Computed effects of sequence edits in an antibody Fv against a zinc-ribbon domain-containing protein

The target was a zinc-ribbon domain-containing protein from Phascolarctobacterium, and the binder was an antibody Fv whose heavy (H:) and light (L:) chains are each numbered sequentially.

Target sequence: MYCRYCGQQLPDDSAFCSKCGKKVQHDGNIAAEPVKQAAPPAEKVEHCRLELVEIDSPWSLFGNTRNKFQAVTDDGQVIYQSEKFKVSGFSYDGPEEVSKKYRDLVEKAVLTLAVDGWKKLPGCRRRWFELDFERKIKD

Starting Fv, the first parent: VH: EVQLQESGPGLVKPGGSLSLSCAASGFTVYDYSMSWVRQTPERGLEWVAYIRRYSDVTYAPSTVKGRFTVSRDNAKNTLYLQMNSLTSEDTAVYYCAAEEPGFYGLFTYWGQGTLVTVSS VL: DIQMTQSPASLSASVGDRVTITCRASENIDDELAWYQQKPGKSPKLLVYNADNLYEGVPSRFSGSGSGTDFSLTISSLQPEDFATYYCQHAFNPPYTFGSGTKLEIK

Here is the predicted structure of the unmutated complex.
Amino acid sequence: MYCRYCGQQLPDDSAFCSKCGKKVQHDGNIAAEPVKQAAPPAEKVEHCRLELVEIDSPWSLFGNTRNKFQAVTDDGQVIYQSEKFKVSGFSYDGPEEVSKKYRDLVEKAVLTLAVDGWKKLPGCRRRWFELDFERKIKD
Amino acid sequence: EVQLQESGPGLVKPGGSLSLSCAASGFTVYDYSMSWVRQTPERGLEWVAYIRRYSDVTYAPSTVKGRFTVSRDNAKNTLYLQMNSLTSEDTAVYYCAAEEPGFYGLFTYWGQGTLVTVSS
Amino acid sequence: DIQMTQSPASLSASVGDRVTITCRASENIDDELAWYQQKPGKSPKLLVYNADNLYEGVPSRFSGSGSGTDFSLTISSLQPEDFATYYCQHAFNPPYTFGSGTKLEIK
Repeated sequence: MYCRYCGQQLPDDSAFCSKCGKKVQHDGNIAAEPVKQAAPPAEKVEHCRLELVEIDSPWSLFGNTRNKFQAVTDDGQVIYQSEKFKVSGFSYDGPEEVSKKYRDLVEKAVLTLAVDGWKKLPGCRRRWFELDFERKIKD
Repeated sequence: EVQLQESGPGLVKPGGSLSLSCAASGFTVYDYSMSWVRQTPERGLEWVAYIRRYSDVTYAPSTVKGRFTVSRDNAKNTLYLQMNSLTSEDTAVYYCAAEEPGFYGLFTYWGQGTLVTVSS
Repeated sequence: DIQMTQSPASLSASVGDRVTITCRASENIDDELAWYQQKPGKSPKLLVYNADNLYEGVPSRFSGSGSGTDFSLTISSLQPEDFATYYCQHAFNPPYTFGSGTKLEIK
């Protein structure tokens, strides 16, 4: 069976996803595995992930760090960077989702990547802003 | 109080062009992501133009890409939609809409709509 | 593009009834689903965002649920002002698309 949030393959008797920690629903509607048909050759895709990058940690009594969001392909190419911002030293998991500031930065990244053909993928994330994207490769 | 007011109704022949405006009050258009959404009885609601807050990033779906251009004039606090190469399929009520910060991808404020008719 | 399929297209109900309308996305959209209400001659109004959060000022008789591809809007006890057309809309990947609407009429 698969987690409907992150896609992690799980034992069929799982109560919780081992990757994202969300509760697994067991109803009669979940297929044991995807229906497979003879498919055309797989379309080539490229992948990137939005990540938080610490730029520096200037000495301070409050431990604030300077950061940016960037989108990085599987081969390490940076294809998007946000403006720089501070993250509070009291924010253990980084920027909080309820902050309009951080949410706005992530939305800008999503829309900018979408203009270039990148589609956000669904699923579980350890942190809410660690988004995955894919784009069809044109010959 | 937030208000959005579209320009009055328009009638244009196929192949023609029309520019719509949307005057905003109660907020600064530069501070909000702004959209145009159109509606017909047979096709329902369709998002047709978007401009990102604090930037010139725009988006348009393939149905209107290259024909519709969204812009804003911050001094006049006004959003615009330039529509070119119009066909009868573009006949609709056009709404101006704003995305309240924190409601990403949503249309939290709407104008009253303006009818655009494309016919011979 | 993500297609949003609403059902039913229309529904007749009486004041005080409990009604549920549904919306299905053509692909997984997590919980990024909104519901709008539109009365004749008026612009749409946001009711629900992120599948189950009520927008400010929306009466508590409205509730949303669902995730992934299957979503619903429930009105627990219809009031006269609730007879309208309801639209779902996803905010997952551009272009943001709407369902075709469910018209809720007085029986």

All structures and binding effects described here were computed; none was measured in an experiment.

The first variant combined H:Tyr104→Asp + L:Asp30→Lys. In the parent, H:Tyr104, in CDR-H3, lay against target Arg103, Asp104 and Glu107 and hydrogen-bonded to the backbone of target Lys100. L:Asp30, in CDR-L1, rested on target Pro122 and hydrogen-bonded to the backbone of target Gly123. The pair was predicted to be deleterious, and the parent was kept. The model placed the Fv differently on the target: the backbone of H:Asp104 hydrogen-bonded to target Lys86, while L:Lys30 formed a salt bridge with target Asp56 but sat close to the like-charged target Arg66. A small acidic residue was probably a poor substitute for tyrosine beside target Asp104 and Glu107, although the two edits were not separated.

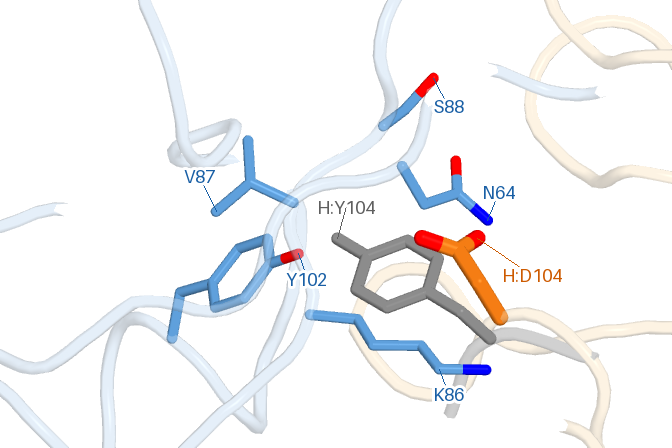
Close-up of H:Tyr104→Asp, with the old side chain in gray, the new one in orange and target residues Asn64, Lys86, Val87, Ser88 and Tyr102 in blue; the old binder is laid onto the new pose. Dashes in these pictures mark polar contacts in a single prediction; the discussion ignores those that don't recur across predictions.

The next variant carried H:Arg52→Trp, in CDR-H2. The arginine had formed a salt bridge with target Asp104, hydrogen-bonded to that residue's backbone and lain along target Lys108. The edit was predicted to be beneficial, and the variant became the parent. H:Trp52 covered target Asp104, Glu107, Lys108 and Leu111. Nearby, H:Val57 and H:Tyr59 both gained contact with target Leu111, and H:Tyr59 also reached target Ala114. The broad aromatic surface probably more than made up for the lost charge pairing, since H:Arg53 still held a salt bridge with target Asp104.

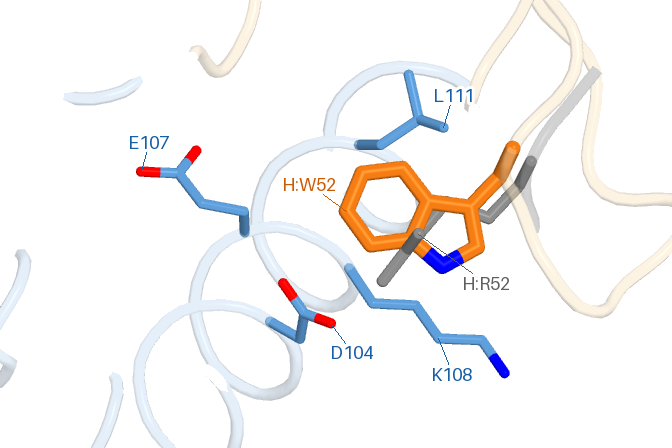
Close-up of H:Arg52→Trp, with target residues Asp104, Glu107, Lys108 and Leu111.

In CDR-L3, L:Asn93→Asp was then tried. The asparagine had touched target Lys119 and Lys120 and hydrogen-bonded to the backbone of target Lys120. The variant scored below the parent and was not carried forward. L:Asp93 kept every one of these modelled contacts. An acidic residue beside two lysines might have been expected to help, so the contacts do not explain the predicted loss.

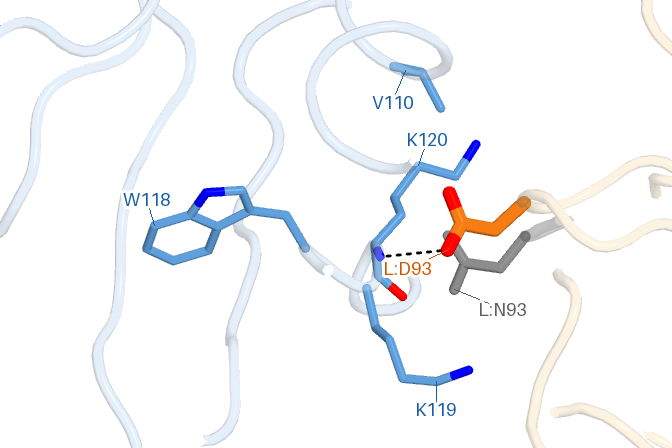
Close-up of L:Asn93→Asp, with target residues Val110, Trp118, Lys119 and Lys120.

Two light-chain edits followed together, L:Asp30→Glu + L:Asn53→Ile. In the parent, L:Asp30 contacted target Pro122, hydrogen-bonded to the backbone of target Gly123 and formed a salt bridge with target Arg125. L:Asn53, in CDR-L2, had no lasting contact with the target. The variant scored above the parent and replaced it. L:Glu30 preserved all three interactions of the aspartate, and L:Ile53 remained out of contact. The listed contacts therefore do not account for the predicted gain, which cannot be assigned to either edit.

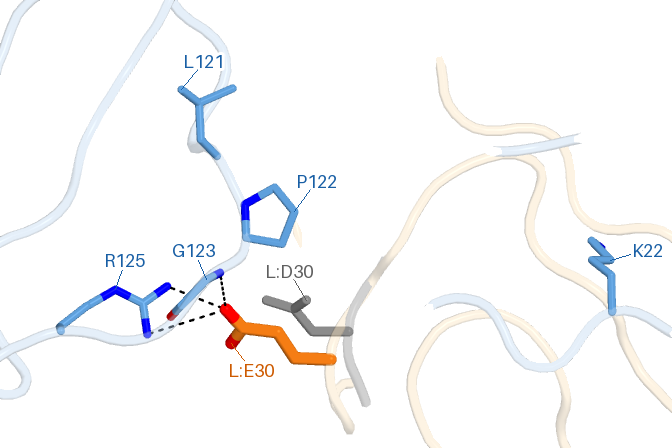
Close-up of L:Asp30→Glu, with target residues Lys22, Leu121, Pro122, Gly123 and Arg125.

The variant H:Ser55→Gln changed a CDR-H2 residue that only grazed target Lys108. It was predicted to be neutral, and the parent was retained. The longer H:Gln55 formed a hydrogen bond with target Lys108. This added polar contact probably contributed little to predicted binding.

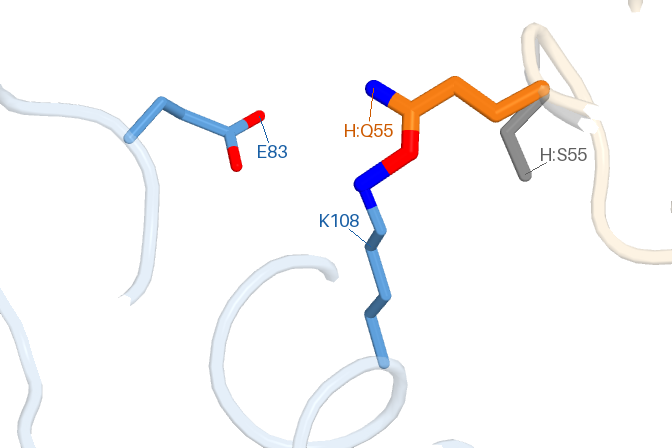
Close-up of H:Ser55→Gln, with target residues Glu83 and Lys108.

Four edits were combined in the next variant: H:Arg53→Met + H:Tyr54→Trp + H:Ser55→Gly + L:Glu30→Leu. H:Arg53 had formed a salt bridge with target Asp104, H:Tyr54 had no stable contact, and H:Ser55 only brushed target Lys108. L:Glu30 had touched target Pro122, bonded to the backbone of target Gly123 and paired with target Arg125. The combination was predicted to be strongly deleterious and was dropped. The model gave no reliable placement, so no new contacts can be described. Met and Leu cannot form the two salt bridges of the residues they replaced, which may have contributed, but the individual effects remain unknown.

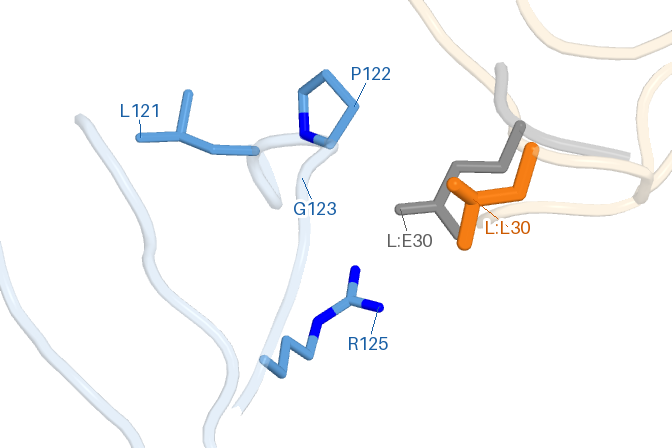
Close-up of L:Glu30→Leu laid onto the earlier design's pose, with target residues Leu121, Pro122, Gly123 and Arg125.

Another four-edit variant held H:Tyr50→Ile + H:Tyr54→Arg + H:Tyr104→Leu + L:Pro95→Arg. H:Tyr50, in CDR-H2, had lain against target Leu111. H:Tyr104 had covered target Arg103, Asp104 and Glu107 and hydrogen-bonded to target Asp104. H:Tyr54 had no stable contact, and L:Pro95 made only marginal contact with target Lys119. This variant scored far below the parent, which was kept. Its binding arrangement could not be modelled with confidence. Losing two aromatic contact residues at once may have been costly, though no single edit can be held responsible.

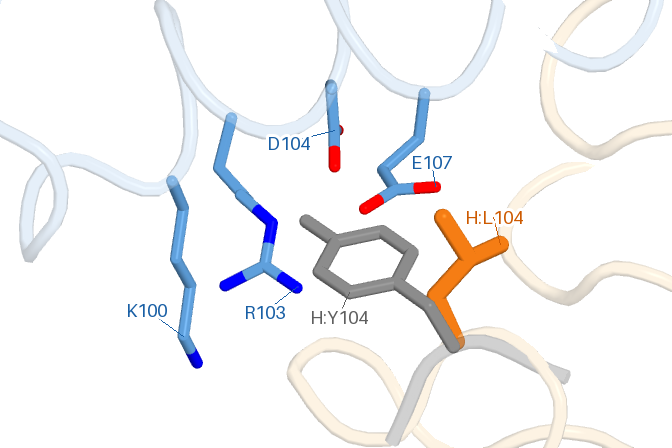
Close-up of H:Tyr104→Leu laid onto the earlier design's pose, with target residues Lys100, Arg103, Asp104 and Glu107.

H:Tyr59→Leu was tested alone. The CDR-H2 tyrosine had rested on target Leu111, Ala114 and Val115. The edit was predicted to be neutral, and the parent stayed in place. H:Leu59 contacted the same three residues, while neighbouring H:Val57 lost its contact with target Leu111. Leucine is also hydrophobic, which probably suited this aliphatic patch about as well.

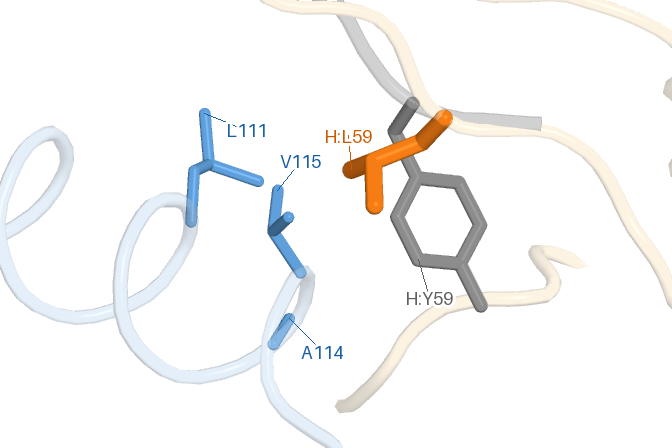
Close-up of H:Tyr59→Leu, with target residues Leu111, Ala114 and Val115.

In CDR-L3, L:Pro95→Asp replaced a proline at the margin of the interface, where it made slight contact with target Lys119. The variant scored level with the parent and was not adopted. L:Asp95 made the same slight contact. The position was probably too peripheral for the new negative charge to matter much, even near a lysine.

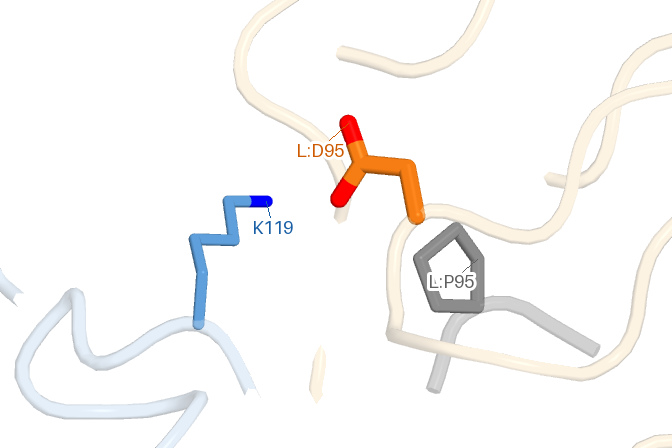
Close-up of L:Pro95→Asp, with target residue Lys119.

The variant H:Tyr59→Phe returned to the tyrosine lying over target Leu111, Ala114 and Val115, removing only its hydroxyl group. It too was predicted to be neutral, and the parent was unchanged. H:Phe59 kept all three contacts. The hydroxyl therefore appeared dispensable in the model, as expected for a side chain facing aliphatic residues.

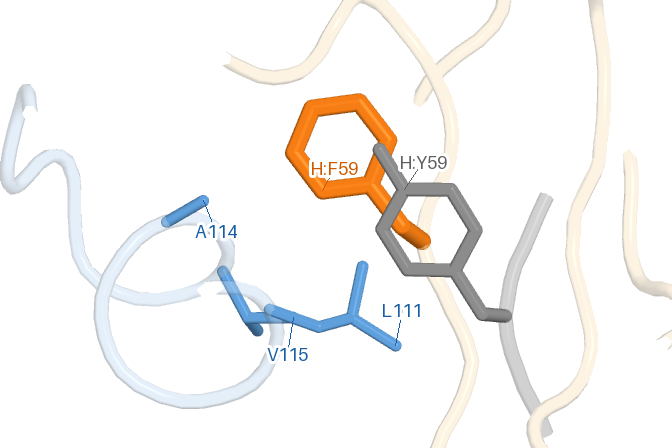
Close-up of H:Tyr59→Phe, with target residues Leu111, Ala114 and Val115.

The next variant paired H:Val57→Tyr + L:Glu30→Arg. H:Val57, in CDR-H2, had touched target Leu111. L:Glu30 had contacted target Pro122, bonded to the backbone of target Gly123 and formed a salt bridge with target Arg125. The pair was predicted to be strongly deleterious and was discarded. No trustworthy pose was obtained. Reversing the charge at L:30 would set arginine against target Arg125, a plausible source of repulsion, but the share due to H:Tyr57 is unknown.

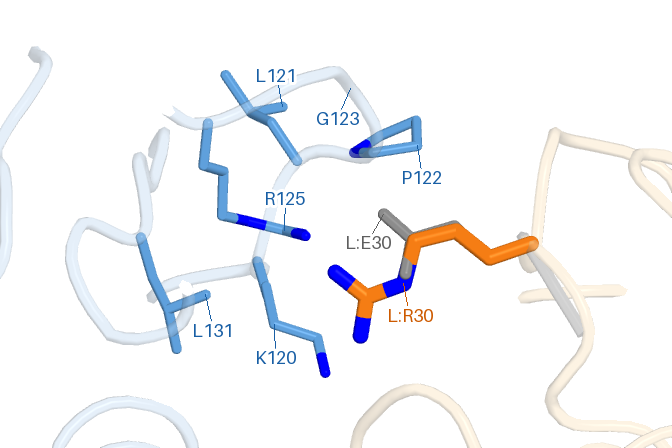
Close-up of L:Glu30→Arg laid onto the earlier design's pose, with target residues Lys120, Leu121, Pro122, Gly123, Arg125 and Leu131.

A smaller change at the same heavy-chain position, H:Val57→Leu, was examined alone. The valine's only listed contact was with target Leu111. The edit was predicted to be beneficial, and the variant became the parent. H:Leu57 touched target Lys108 and Thr112 as well as Leu111. The larger aliphatic side chain probably improved hydrophobic contact with the helix.

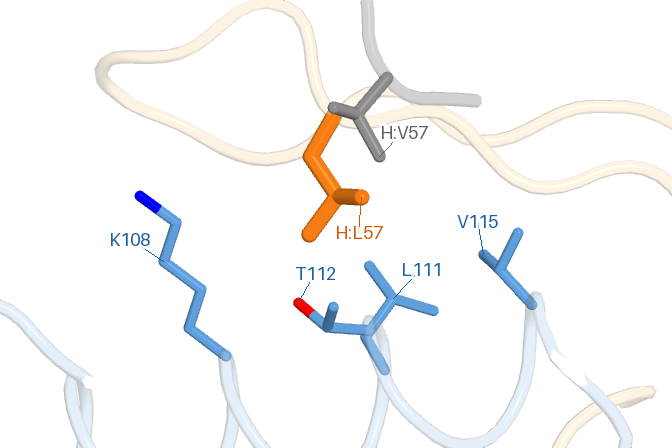
Close-up of H:Val57→Leu, with target residues Lys108, Leu111, Thr112 and Val115.

H:Leu57→Val + L:Asn93→Asp then reversed that edit and reintroduced aspartate in CDR-L3. H:Leu57 had contacted target Lys108, Leu111 and Thr112; L:Asn93 had touched target Lys119 and Lys120 and bonded to the backbone of the latter. The double variant scored below the parent, which was retained. The pose shifted, H:Val57 kept only target Leu111, and L:Asp93 kept its backbone hydrogen bond and contact with target Lys120 but lost target Lys119. The smaller valine probably gave up useful hydrophobic contact, and the result also agreed with the earlier prediction for L:Asp93 alone.

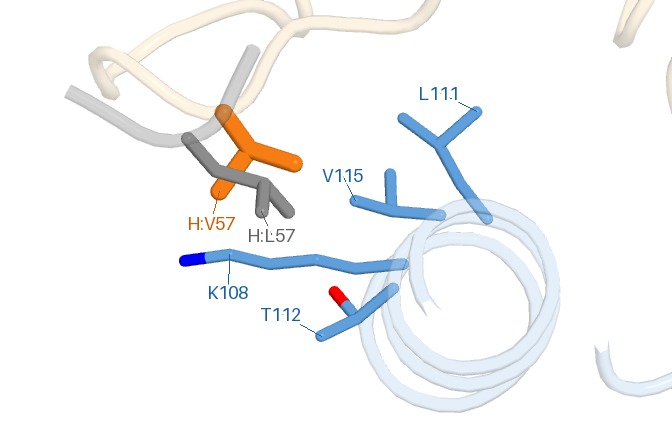
Close-up of H:Leu57→Val, with target residues Lys108, Leu111, Thr112 and Val115.

The following variant combined H:Arg53→Lys + H:Tyr104→Trp + H:Leu106→Val + L:Asn93→Thr. H:Arg53 had paired with target Asp104. H:Tyr104 had covered target Arg103, Asp104 and Glu107, with a hydrogen bond to target Asp104. H:Leu106, in CDR-H3, had no stable contact, and L:Asn93 had touched target Lys119 and Lys120 and bonded to the latter's backbone. The combination scored above the parent and took its place. H:Lys53 kept the salt bridge, H:Trp104 added target Lys100 to the tyrosine's contacts, and L:Thr93 kept its interactions with target Lys120. H:Val106 stayed out of contact, while the unedited L:Glu27 gained a salt bridge with target Lys119. The larger aromatic surface of tryptophan may have helped, but the gain belongs to the set as a whole.

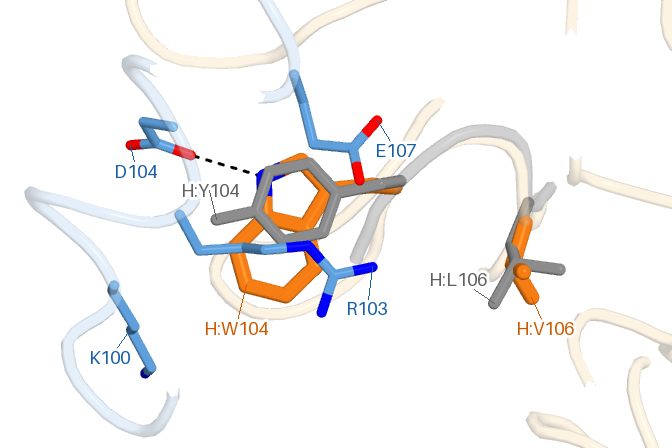
Close-up of H:Tyr104→Trp and H:Leu106→Val, with the old binder laid onto the new pose and target residues Lys100, Arg103, Asp104 and Glu107.

H:Leu57→Ser + H:Trp104→Lys + L:Phe92→Lys + L:Pro94→Ser formed the next variant. H:Leu57 had contacted target Lys108, Leu111 and Thr112, and H:Trp104 had covered target Lys100, Arg103, Asp104 and Glu107. L:Phe92 had rested on target Lys120, Leu121 and Pro122, with a hydrogen bond from its backbone to target Lys120; L:Pro94 had touched target Ala114. The variant was predicted to be strongly deleterious, and the parent was kept. Again, no dependable pose emerged. Replacing four largely nonpolar contact residues with polar or charged ones probably weakened the hydrophobic contact, but the edits cannot be ranked.

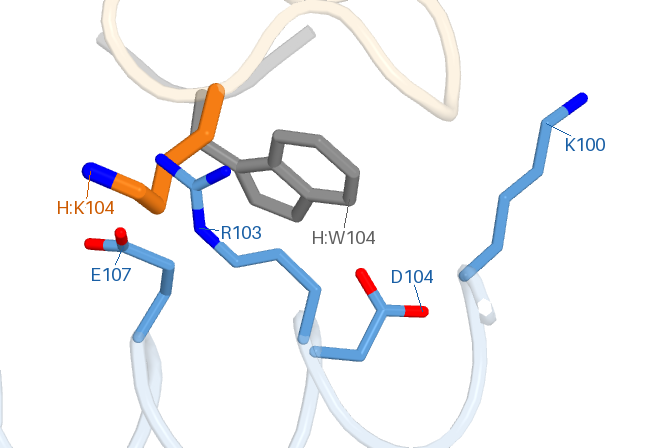
Close-up of H:Trp104→Lys laid onto the earlier design's pose, with target residues Lys100, Arg103, Asp104 and Glu107.

H:Tyr59→Asn tested a polar residue where tyrosine had contacted target Leu111, Ala114 and Val115. The variant scored below the parent and was rejected. H:Asn59 retained only target Val115. Elsewhere, H:Leu57 lost target Lys108, and H:Trp104 lost target Lys100 and its hydrogen bond to target Asp104 while gaining target Val106. H:Lys53 gained contact with target Asp104, and H:Glu99 came near the like-charged target Glu107. A small polar side chain was probably a poor match for the aliphatic patch.

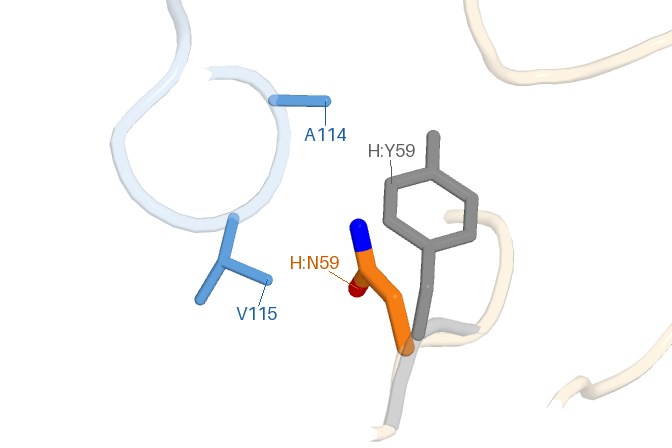
Close-up of H:Tyr59→Asn, with the old binder laid onto the new pose and target residues Ala114 and Val115.

The variant H:Asp56→Leu altered a CDR-H2 residue without a stable target contact. It was predicted to be neutral, and the parent was kept. H:Leu56 made no stable contact either, consistent with a position outside the modelled interface.

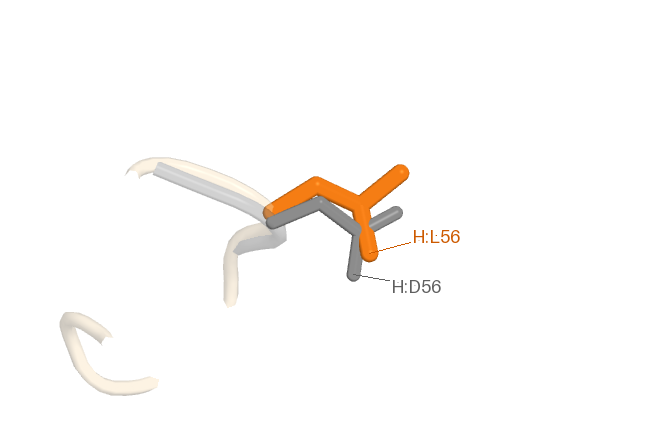
Close-up of H:Asp56→Leu, with the old binder laid onto the new pose; no target residue is close enough to be drawn.

The best design overall was thus the variant that introduced H:Lys53, H:Trp104, H:Val106 and L:Thr93, together with the previously retained H:Trp52, H:Leu57, L:Glu30 and L:Ile53. It was predicted to bind far better than the starting Fv, with a confidently modelled interface.

Final Fv: VH: EVQLQESGPGLVKPGGSLSLSCAASGFTVYDYSMSWVRQTPERGLEWVAYIWKYSDLTYAPSTVKGRFTVSRDNAKNTLYLQMNSLTSEDTAVYYCAAEEPGFWGVFTYWGQGTLVTVSS VL: DIQMTQSPASLSASVGDRVTITCRASENIEDELAWYQQKPGKSPKLLVYNADILYEGVPSRFSGSGSGTDFSLTISSLQPEDFATYYCQHAFTPPYTFGSGTKLEIK

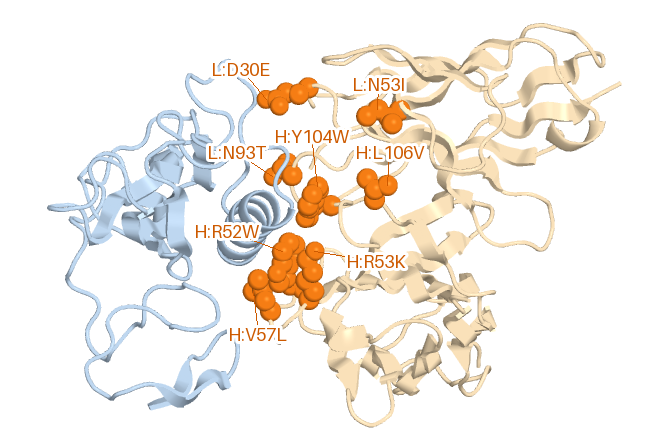
The whole final complex, with the target in pale blue, the binder in pale orange and the side chains that differ from the start shown as orange spheres.

For this target, the predictions favored a heavy chain that laid hydrophobic and aromatic side chains along the helical segment from Lys100 to Val115. The clearest support came from single edits: tryptophan at H:52 and leucine at H:57. At H:59, tyrosine, phenylalanine and leucine were predicted to be equivalent, whereas asparagine was worse, so the position appeared to need hydrophobic bulk rather than a hydroxyl. A large aromatic residue at H:104 was favored with less certainty, because every edit there came in a combination. The same caution applies to keeping H:Tyr50, and to a basic residue at H:53 opposite target Asp104.

On the light chain, an acidic residue at L:30 suited target Arg125, and glutamate appeared in the best design; leucine and arginine occurred only in strongly unfavorable combinations. At L:93, aspartate was best avoided despite the nearby lysines, while threonine was acceptable within a favorable set. L:Phe92 and L:Pro94 supplied nonpolar contacts that seemed prudent to preserve, though their replacements were never tested separately. H:55, H:56 and L:95 tolerated the single edits tried and offered little predicted gain. Overall, the predictions favored filling the helix-facing surface with nonpolar bulk, matching charge at its edges, and avoiding small polar or like-charged replacements at the central contacts.